Mutations in a minibinder against riboflavin kinase

The target was riboflavin kinase from the Microgenomates group: MINRWFREKVVKGDGSGKKIGFPTLNLDKQKLEGKIKEGIYACLVRYKKKVYPGVLFYGPRLVKRESHNVLEIYVIDFDKNIYGRKIEYKVKNFIRKVKNFKGTKELREEIAKDVAKTLKLLTNTKV

The starting design was a 77-residue minibinder: MSEEEEENYRLARIFISYMRRRFRKALRAGDVEELRRALRDFREVISGVKNRRLRKELEGILREFSKVFRKVLRKRQ

Structure prediction before any mutation:
Amino acid sequence: MINRWFREKVVKGDGSGKKIGFPTLNLDKQKLEGKIKEGIYACLVRYKKKVYPGVLFYGPRLVKRESHNVLEIYVIDFDKNIYGRKIEYKVKNFIRKVKNFKGTKELREEIAKDVAKTLKLLTNTKV
Amino acid sequence: MSEEEEENYRLARIFISYMRRRFRKALRAGDVEELRRALRDFREVISGVKNRRLRKELEGILREFSKVFRKVLRKRQ
């Protein structure tokens, strides 16, 4: 398990997540490649000393039939355009394998479940 | 307060903001099933919260959302 902060520049994506209500940050995968299996993960994102929960996608975009992996993070409750800026992220729990969806509704519903599971995992306190 | 406790409190604030936005969007859309899903997801997150003060705050918000949801269900009948 990798337990470290990675620092990456946010690059421009195609905006498809924004259209379904889950805009993502697109990041270079090189530092992460070979260290985790493809899938959806809970993660933490740090930007300007603030930490946010995030849903991390690492894998091929099956709908687009792409063969190479991409790295995207939906930062929960984060409504800032930070293209070209740097963020840090830390990979946490594995949530599920990458899936192909029949339509936008199914995709939105699955991402909403990913968000709920992420928040549950990250707010689990050890009192 | 420990660093871990402070982080959990920050994450809970973000969760509340997210759930309020999700609930309002579903309400504006008249999407009863999304309202139901949002309430279910809220309960799931609360079930993992051990801090008594934080859990009480989250339960209060859940009760507010539940009251609104019940009004929506009554209008459908």

The site combined a target helix, running from Glu109 to Thr123, with the strand residues Val51, Tyr52 and Pro53, a loop carrying Ile76 and Asp77, and the C-terminal tail. The binder's first helix lay across the strand and loop and reached the target helix, while its second helix ran along that helix. All structures and effects described here were computed, not measured. Each round mutated the best design so far, called the template.

In round 1, the modeled complex suggested that Asn8→Asp left binding essentially unchanged. On the binder's first helix, Asn8 had only grazed target Leu122 and Thr123, whereas the aspartate rested against target Lys126. An acid should suit a lysine neighbor, but this pairing brought no evident gain.

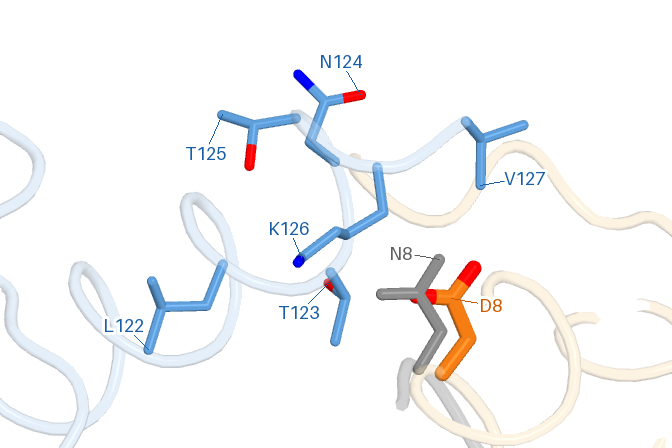
Asn8→Asp near target Leu122, Thr123 and Lys126, with the old side chain gray, the new one orange and target residues blue. The close-ups each come from a single predicted structure, whose polar contacts are dashed; a bond that most other predictions lack is treated as absent in the text.

In round 2, the Arg10→Ile variant was predicted to bind less favorably than the template. Arg10, on the first helix, had hydrogen-bonded to the backbone of target Val51. An isoleucine side chain cannot make that bond, which may explain the decline, although the variant could not be placed reliably on the target.

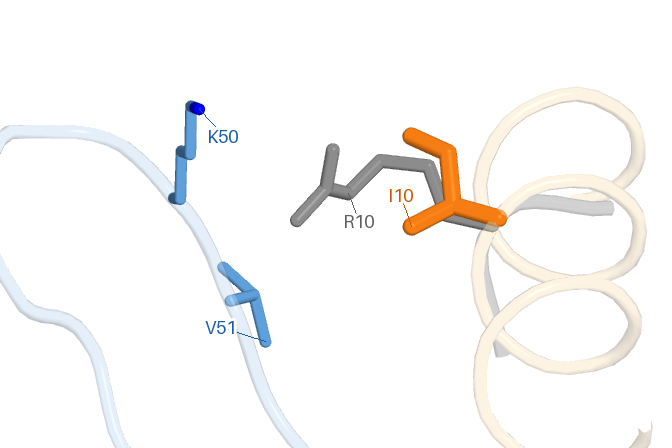
Arg10→Ile laid onto the template's pose, beside target Lys50 and Val51.

Round 3 tried Lys50→Ile in the binder, and predicted affinity stayed about level with the template. This loop lysine had no lasting contact with the target, and the isoleucine merely brushed target Asn124, probably burying too little surface to matter.

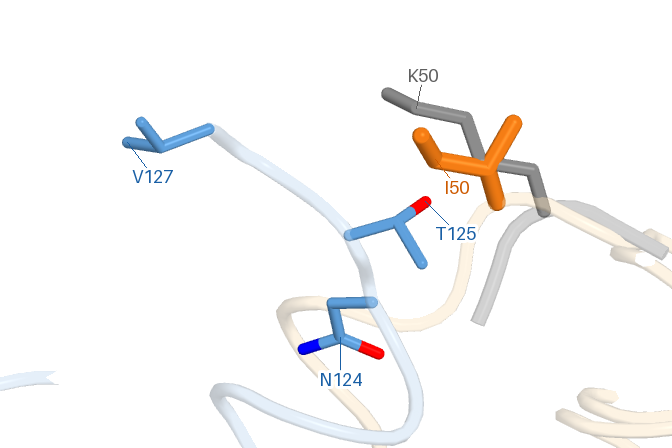
Binder Lys50→Ile with target Asn124, Thr125 and Val127.

For round 4, Ile14→Val with Ser17→Tyr, the affinity prediction was a decline. On the first helix, Ile14 had packed against target Tyr52, Pro53, Ile76 and Asp77, and Ser17 had hydrogen-bonded to that same aspartate. The variant had no dependable binding pose. Valine might have thinned the packing, or tyrosine might have been too large for the serine's place, but this round could not separate the two.

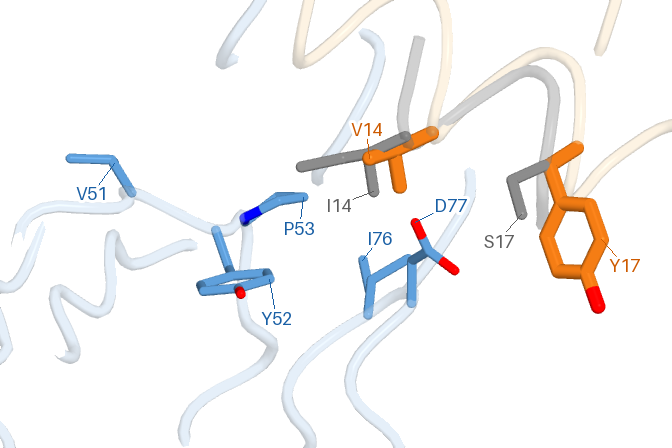
Ile14→Val and Ser17→Tyr with target Tyr52, Pro53, Ile76 and Asp77.

In round 5, modeling suggested that Tyr18→Met with Arg37→Asn loosened binding. Tyr18 on the first helix had lain against target Ile76 and Val115, and Arg37 on the second had formed a salt bridge with target Glu109. The variant's placement was uncertain, and losing either the broad ring or the charge pair could have been responsible.

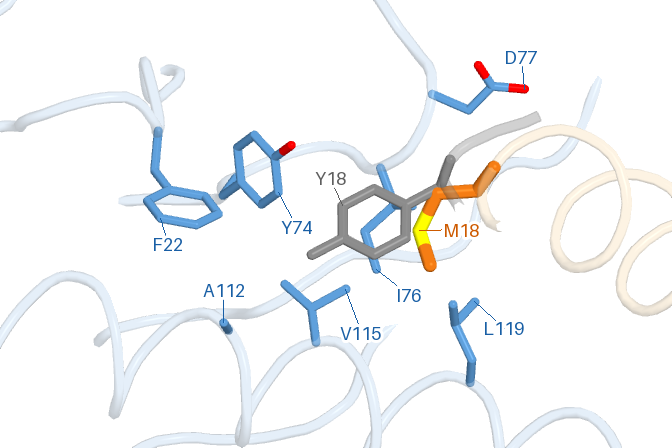
Tyr18→Met among target Phe22, Ile76, Val115 and Leu119.

In round 6, the binder's Lys50→Met variant was computed to bind about as favorably as the template. Like isoleucine before it, methionine just reached target Asn124, where the lysine had held no contact. Hydrophobic character seemed to offer little at this loop position.

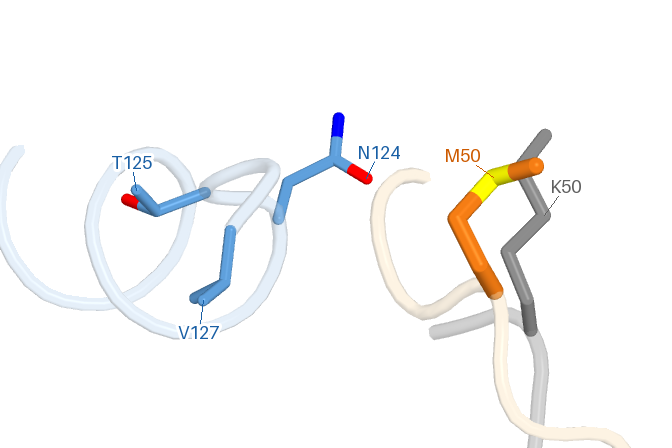
Binder Lys50→Met with target Asn124, Thr125 and Val127.

Round 7 combined Leu11→Ile with Tyr18→Lys, and predicted affinity sank below the template's. Leu11 on the first helix had packed against target Pro53 and Leu122, and Tyr18 against target Ile76 and Val115. No trustworthy pose emerged. Lysine would bring a charge to a nonpolar patch, and both variants lacking Tyr18 had now declined, though isoleucine's different branching could also have contributed.

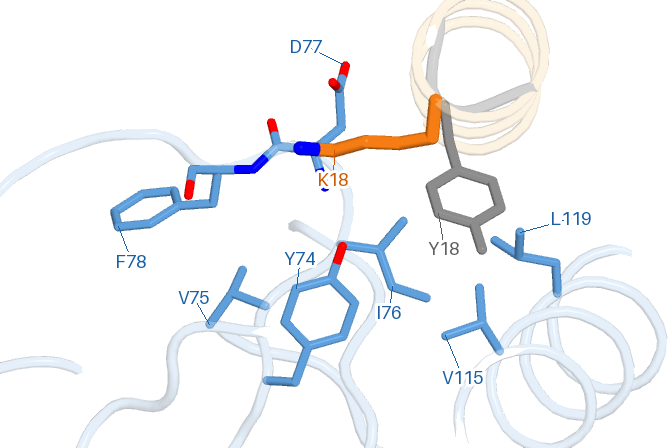
Tyr18→Lys laid onto the template's pose, near target Ile76, Asp77 and Val115.

For round 8, Ile14→Leu with Asp41→Tyr, the computed affinity fell. Ile14 had sat between the target's strand and its Ile76 loop, while Asp41 on the second helix had rested on target Ala116. Close approach to an alanine may leave little room for a ring, and leucine may fit differently from isoleucine, but the pose was too uncertain to support either account.

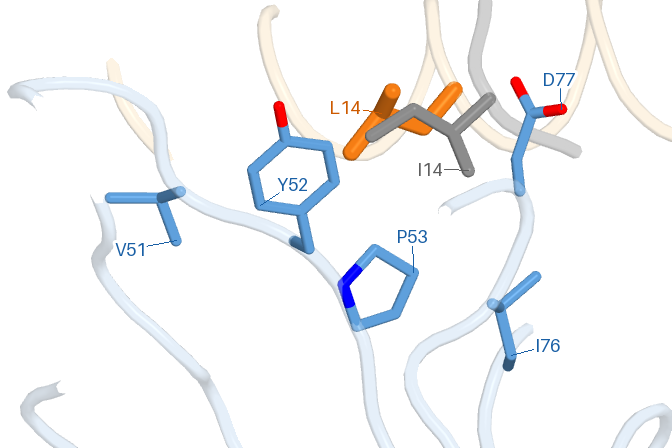
Ile14→Leu with target Tyr52, Pro53, Ile76 and Asp77.

In round 9, the model suggested that Arg76→Gln made no real difference to binding. Neither residue at this position on the binder's third helix kept contact with the target. A hydrogen bond appeared elsewhere, between binder Ser47 and target Lys120, without an accompanying benefit.

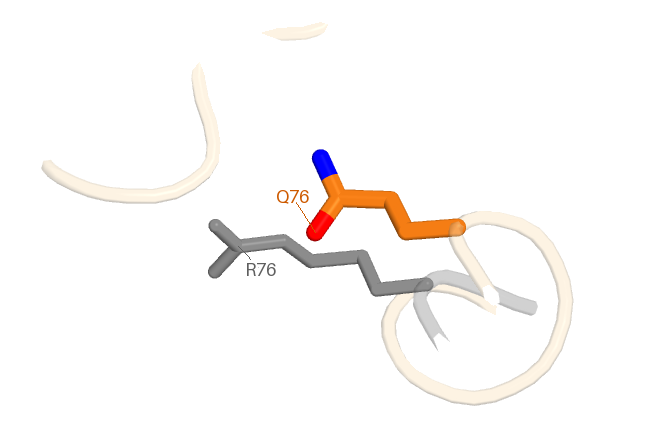
Arg76→Gln, with no target residue near enough to be drawn.

In round 10, the variant carrying Arg21→Asn and Asp41→Val was modeled to bind less favorably than the template. Arg21 on the first helix had formed a salt bridge with target Asp77, which a short, neutral asparagine cannot reproduce. Valine, a poor helix former, replaced the aspartate that had met target Ala116. The complex was poorly defined, and either mutation may have hurt.

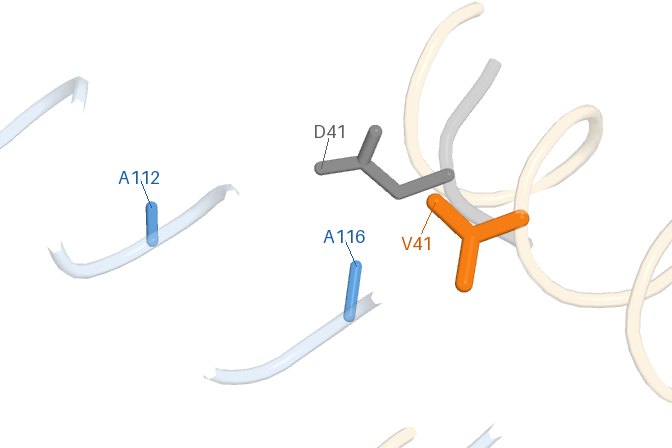
Asp41→Val with target Ala112 and Ala116.

Round 11 tried Val45→Ile, and expected affinity dropped below the template's. Val45 on the second helix had packed against target Leu119 and Lys120, while the variant found no convincing placement. Since isoleucine adds only one carbon, the result suggested a snug space that valine already filled.

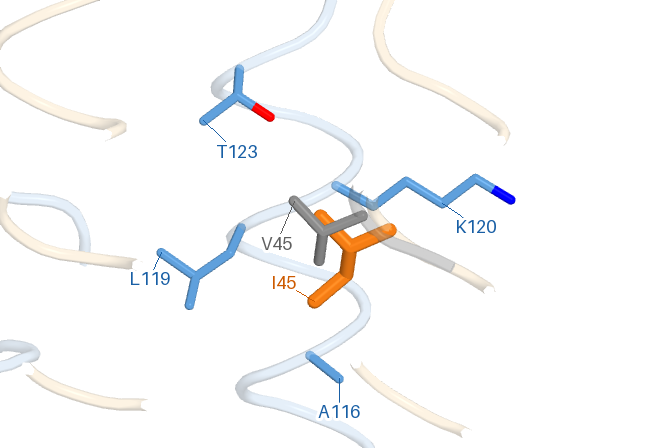
Val45→Ile with target Ala116, Leu119, Lys120 and Thr123.

For round 12, Glu44→Asp, predicted affinity showed no real departure from the template. Glu44 on the binder's second helix had formed a salt bridge with target Lys120. Aspartate kept the bridge and also packed against the lysine, so either length of acid appeared to serve.

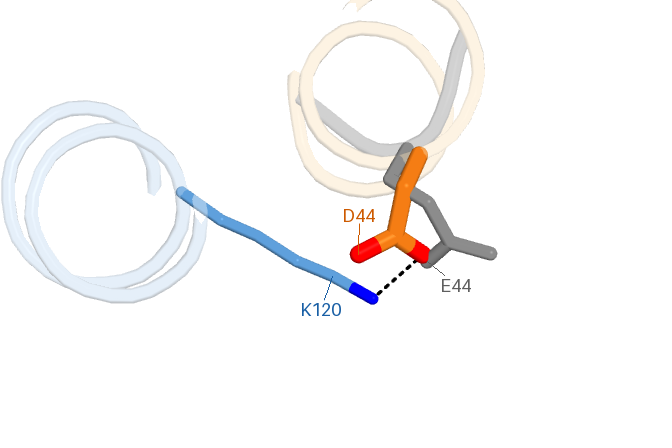
Glu44→Asp beside target Lys120.

In round 13, the modeled complex suggested that Val49→His left binding much as it was. This binder loop position went from skimming target Thr123 to packing against it, but binder Val45 lost its contact with target Leu119. The gain and the loss may have canceled.

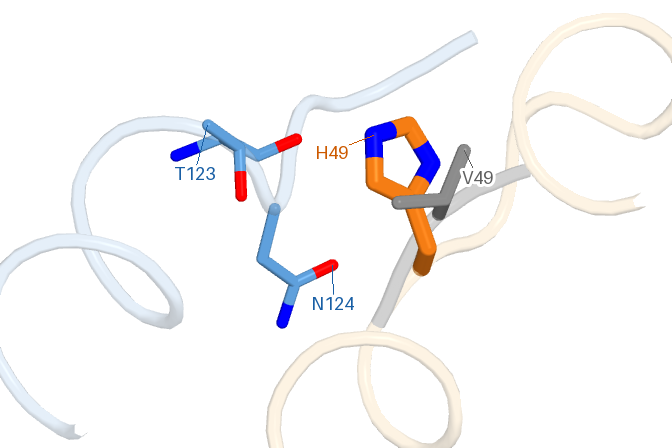
Val49→His with target Thr123 and Asn124.

In round 14, the variant with Arg10→Phe and Ser47→Glu was predicted to bind less favorably than the template. Ser47 on the second helix had lightly touched target Lys120, but the variant's pose was too doubtful to show whether glutamate paired with it. Phenylalanine, like isoleucine earlier, could not supply Arg10's hydrogen bond to the backbone of target Val51. That was a plausible shared cause, though the glutamate was never tested alone.

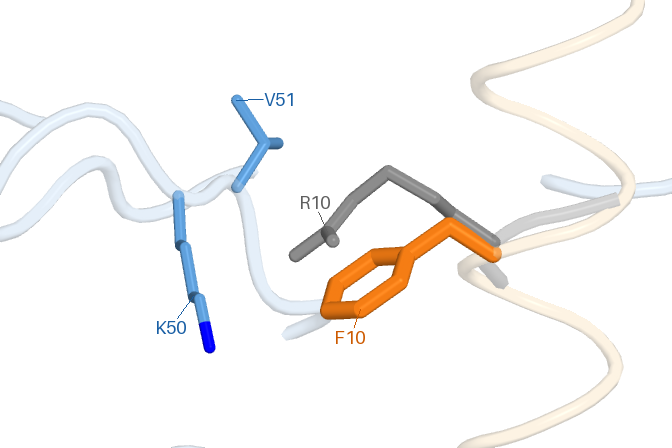
Arg10→Phe beside target Lys50 and Val51.

Round 15 tried Asn8→Gln, and predicted affinity rose above that of the template, which was still the starting design. Where asparagine had grazed target Leu122 and Thr123, glutamine packed against target Thr125. Its extra methylene probably gave it a reach toward the tail that asparagine and aspartate both lacked. This variant became the template.

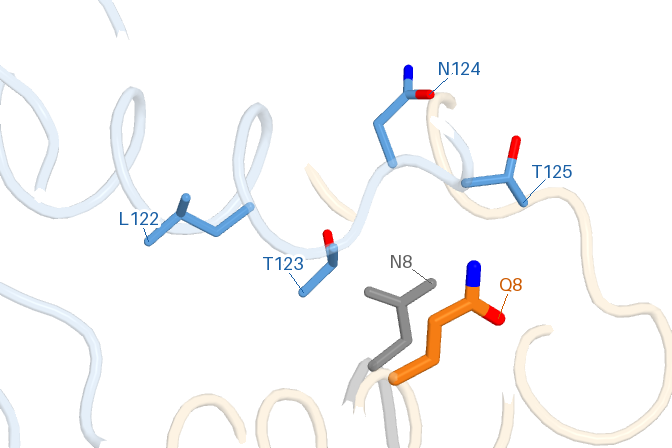
Asn8→Gln with target Leu122, Thr123, Asn124 and Thr125.

For round 16, Glu4→Gln with Ile14→Val, the affinity prediction was essentially unchanged. Binder position 4, early in the first helix, traded a faint contact with target Thr125 for one with Val127. Valine preserved the packing against target Pro53 and Ile76 that Ile14 had in this template. That tolerance pointed to Ser17→Tyr as the likelier problem in round 4, although the backgrounds differed. Neither mutation was kept.

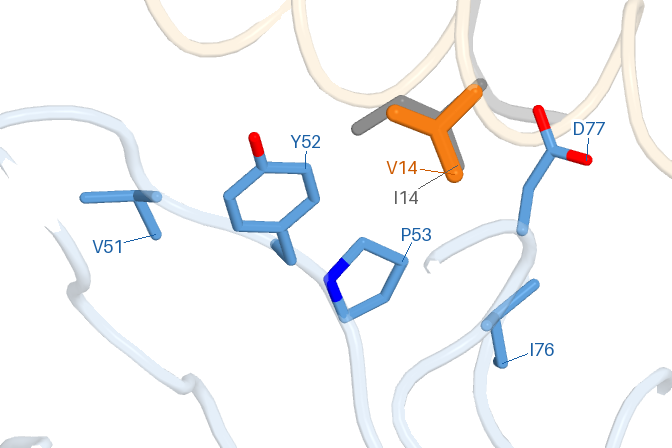
Ile14→Val with target Tyr52, Pro53 and Ile76.

In round 17, modeling suggested that Glu7→Leu with Glu44→Tyr tightened binding greatly. Glu7 on the first helix had no stable contact in this template, whereas leucine packed against target Val51. On the second helix, tyrosine gave up the salt bridge to target Lys120 and lay across Ala116, Lys117 and Lys120. Leucine is a natural partner for valine, and an aromatic ring can cover an alanine and the aliphatic stems of lysines. Both mutations plausibly buried more nonpolar surface, but their shares were not separated, and both entered the template.

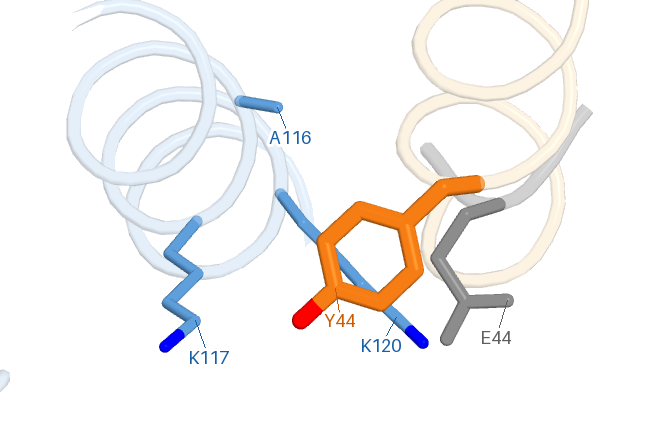
Glu44→Tyr with target Ala116, Lys117 and Lys120.

In round 18, the variant with Leu7→Tyr and Arg40→Met was computed to bind about as favorably as the template. Tyrosine exchanged the packing on target Val51 for a hydrogen bond to the backbone of target Leu122 and contact with Val127, while binder Leu11 gained contact with target Thr123. On the second helix, methionine lost Arg40's marginal contact with target Lys113. The exchanges seemed to balance, and the template was retained.

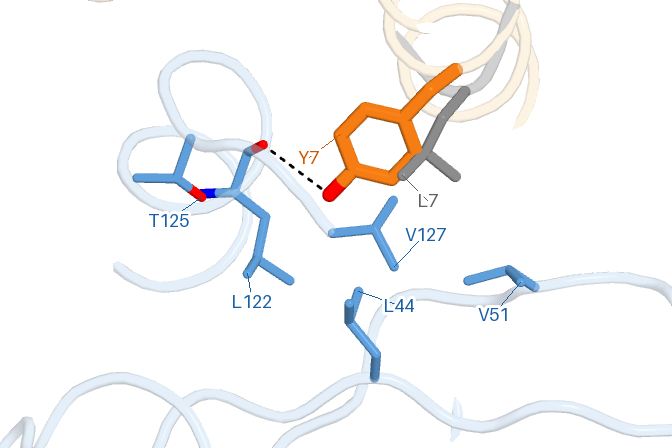
Leu7→Tyr among target Val51, Leu122 and Val127.

Round 19 tried Phe15→Tyr, and predicted affinity climbed above the template's. Phe15 on the first helix had packed against target Leu119, and tyrosine reached both Leu119 and Val115. Binder Leu11 also gained contact with target Tyr52, while binder Ile14 lost contact with target Asp77. No hydrogen bond to the target was seen for the new hydroxyl, so the benefit may have come from adjusted packing. The mutation was kept.

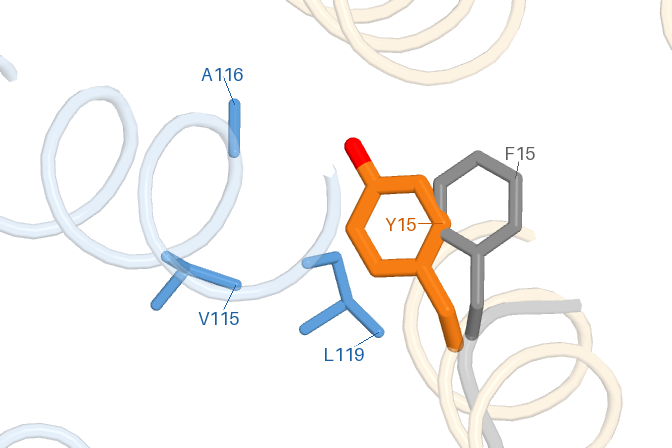
Phe15→Tyr with target Val115, Ala116 and Leu119.

The best design carried Glu7→Leu, Asn8→Gln, Phe15→Tyr and Glu44→Tyr. Its interface was modeled with confidence, and it was predicted to bind far better than the starting design. Its sequence was: MSEEEELQYRLARIYISYMRRRFRKALRAGDVEELRRALRDFRYVISGVKNRRLRKELEGILREFSKVFRKVLRKRQ

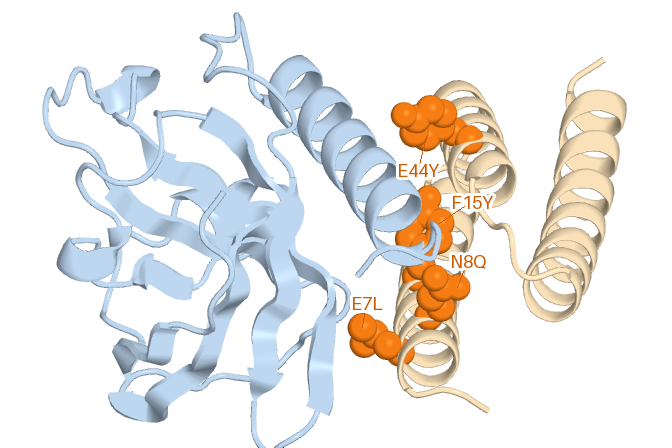
The whole final complex, with the target pale blue, the binder pale orange and the side chains that differ from the start as orange spheres.

Overall, the predictions favored a nonpolar face on the binder's first helix. Leu7 met target Val51, Leu11 met target Leu44, Tyr52, Pro53 and Leu122, and Ile14 met target Tyr52, Pro53 and Ile76. Binder Tyr15 and Tyr18 between them covered target Ile76, Val115 and Leu119. On the second helix, the favored design had an aromatic Tyr44 over target Ala116, Lys117 and Lys120, with compact Asp41 and Val45 nearby. Polar binder residues bordered this core: Gln8 reached the end of the target helix, finally hydrogen-bonding to the backbone of Thr123, while Ser17 and Arg21 engaged target Asp77, Arg37 paired with target Glu109, and Ser47 bonded to target Lys120.

The mutations tried at binder positions 4, 40, 49, 50 and 76 offered no predicted gain. The predictions argued most directly against enlarging Val45 or making Arg10 hydrophobic, even though Arg10's hydrogen bond was absent from the final interface. Less directly, through paired mutations, they favored keeping the ring at binder position 18, the arginines at 21 and 37, and small polar side chains at 17 and 41.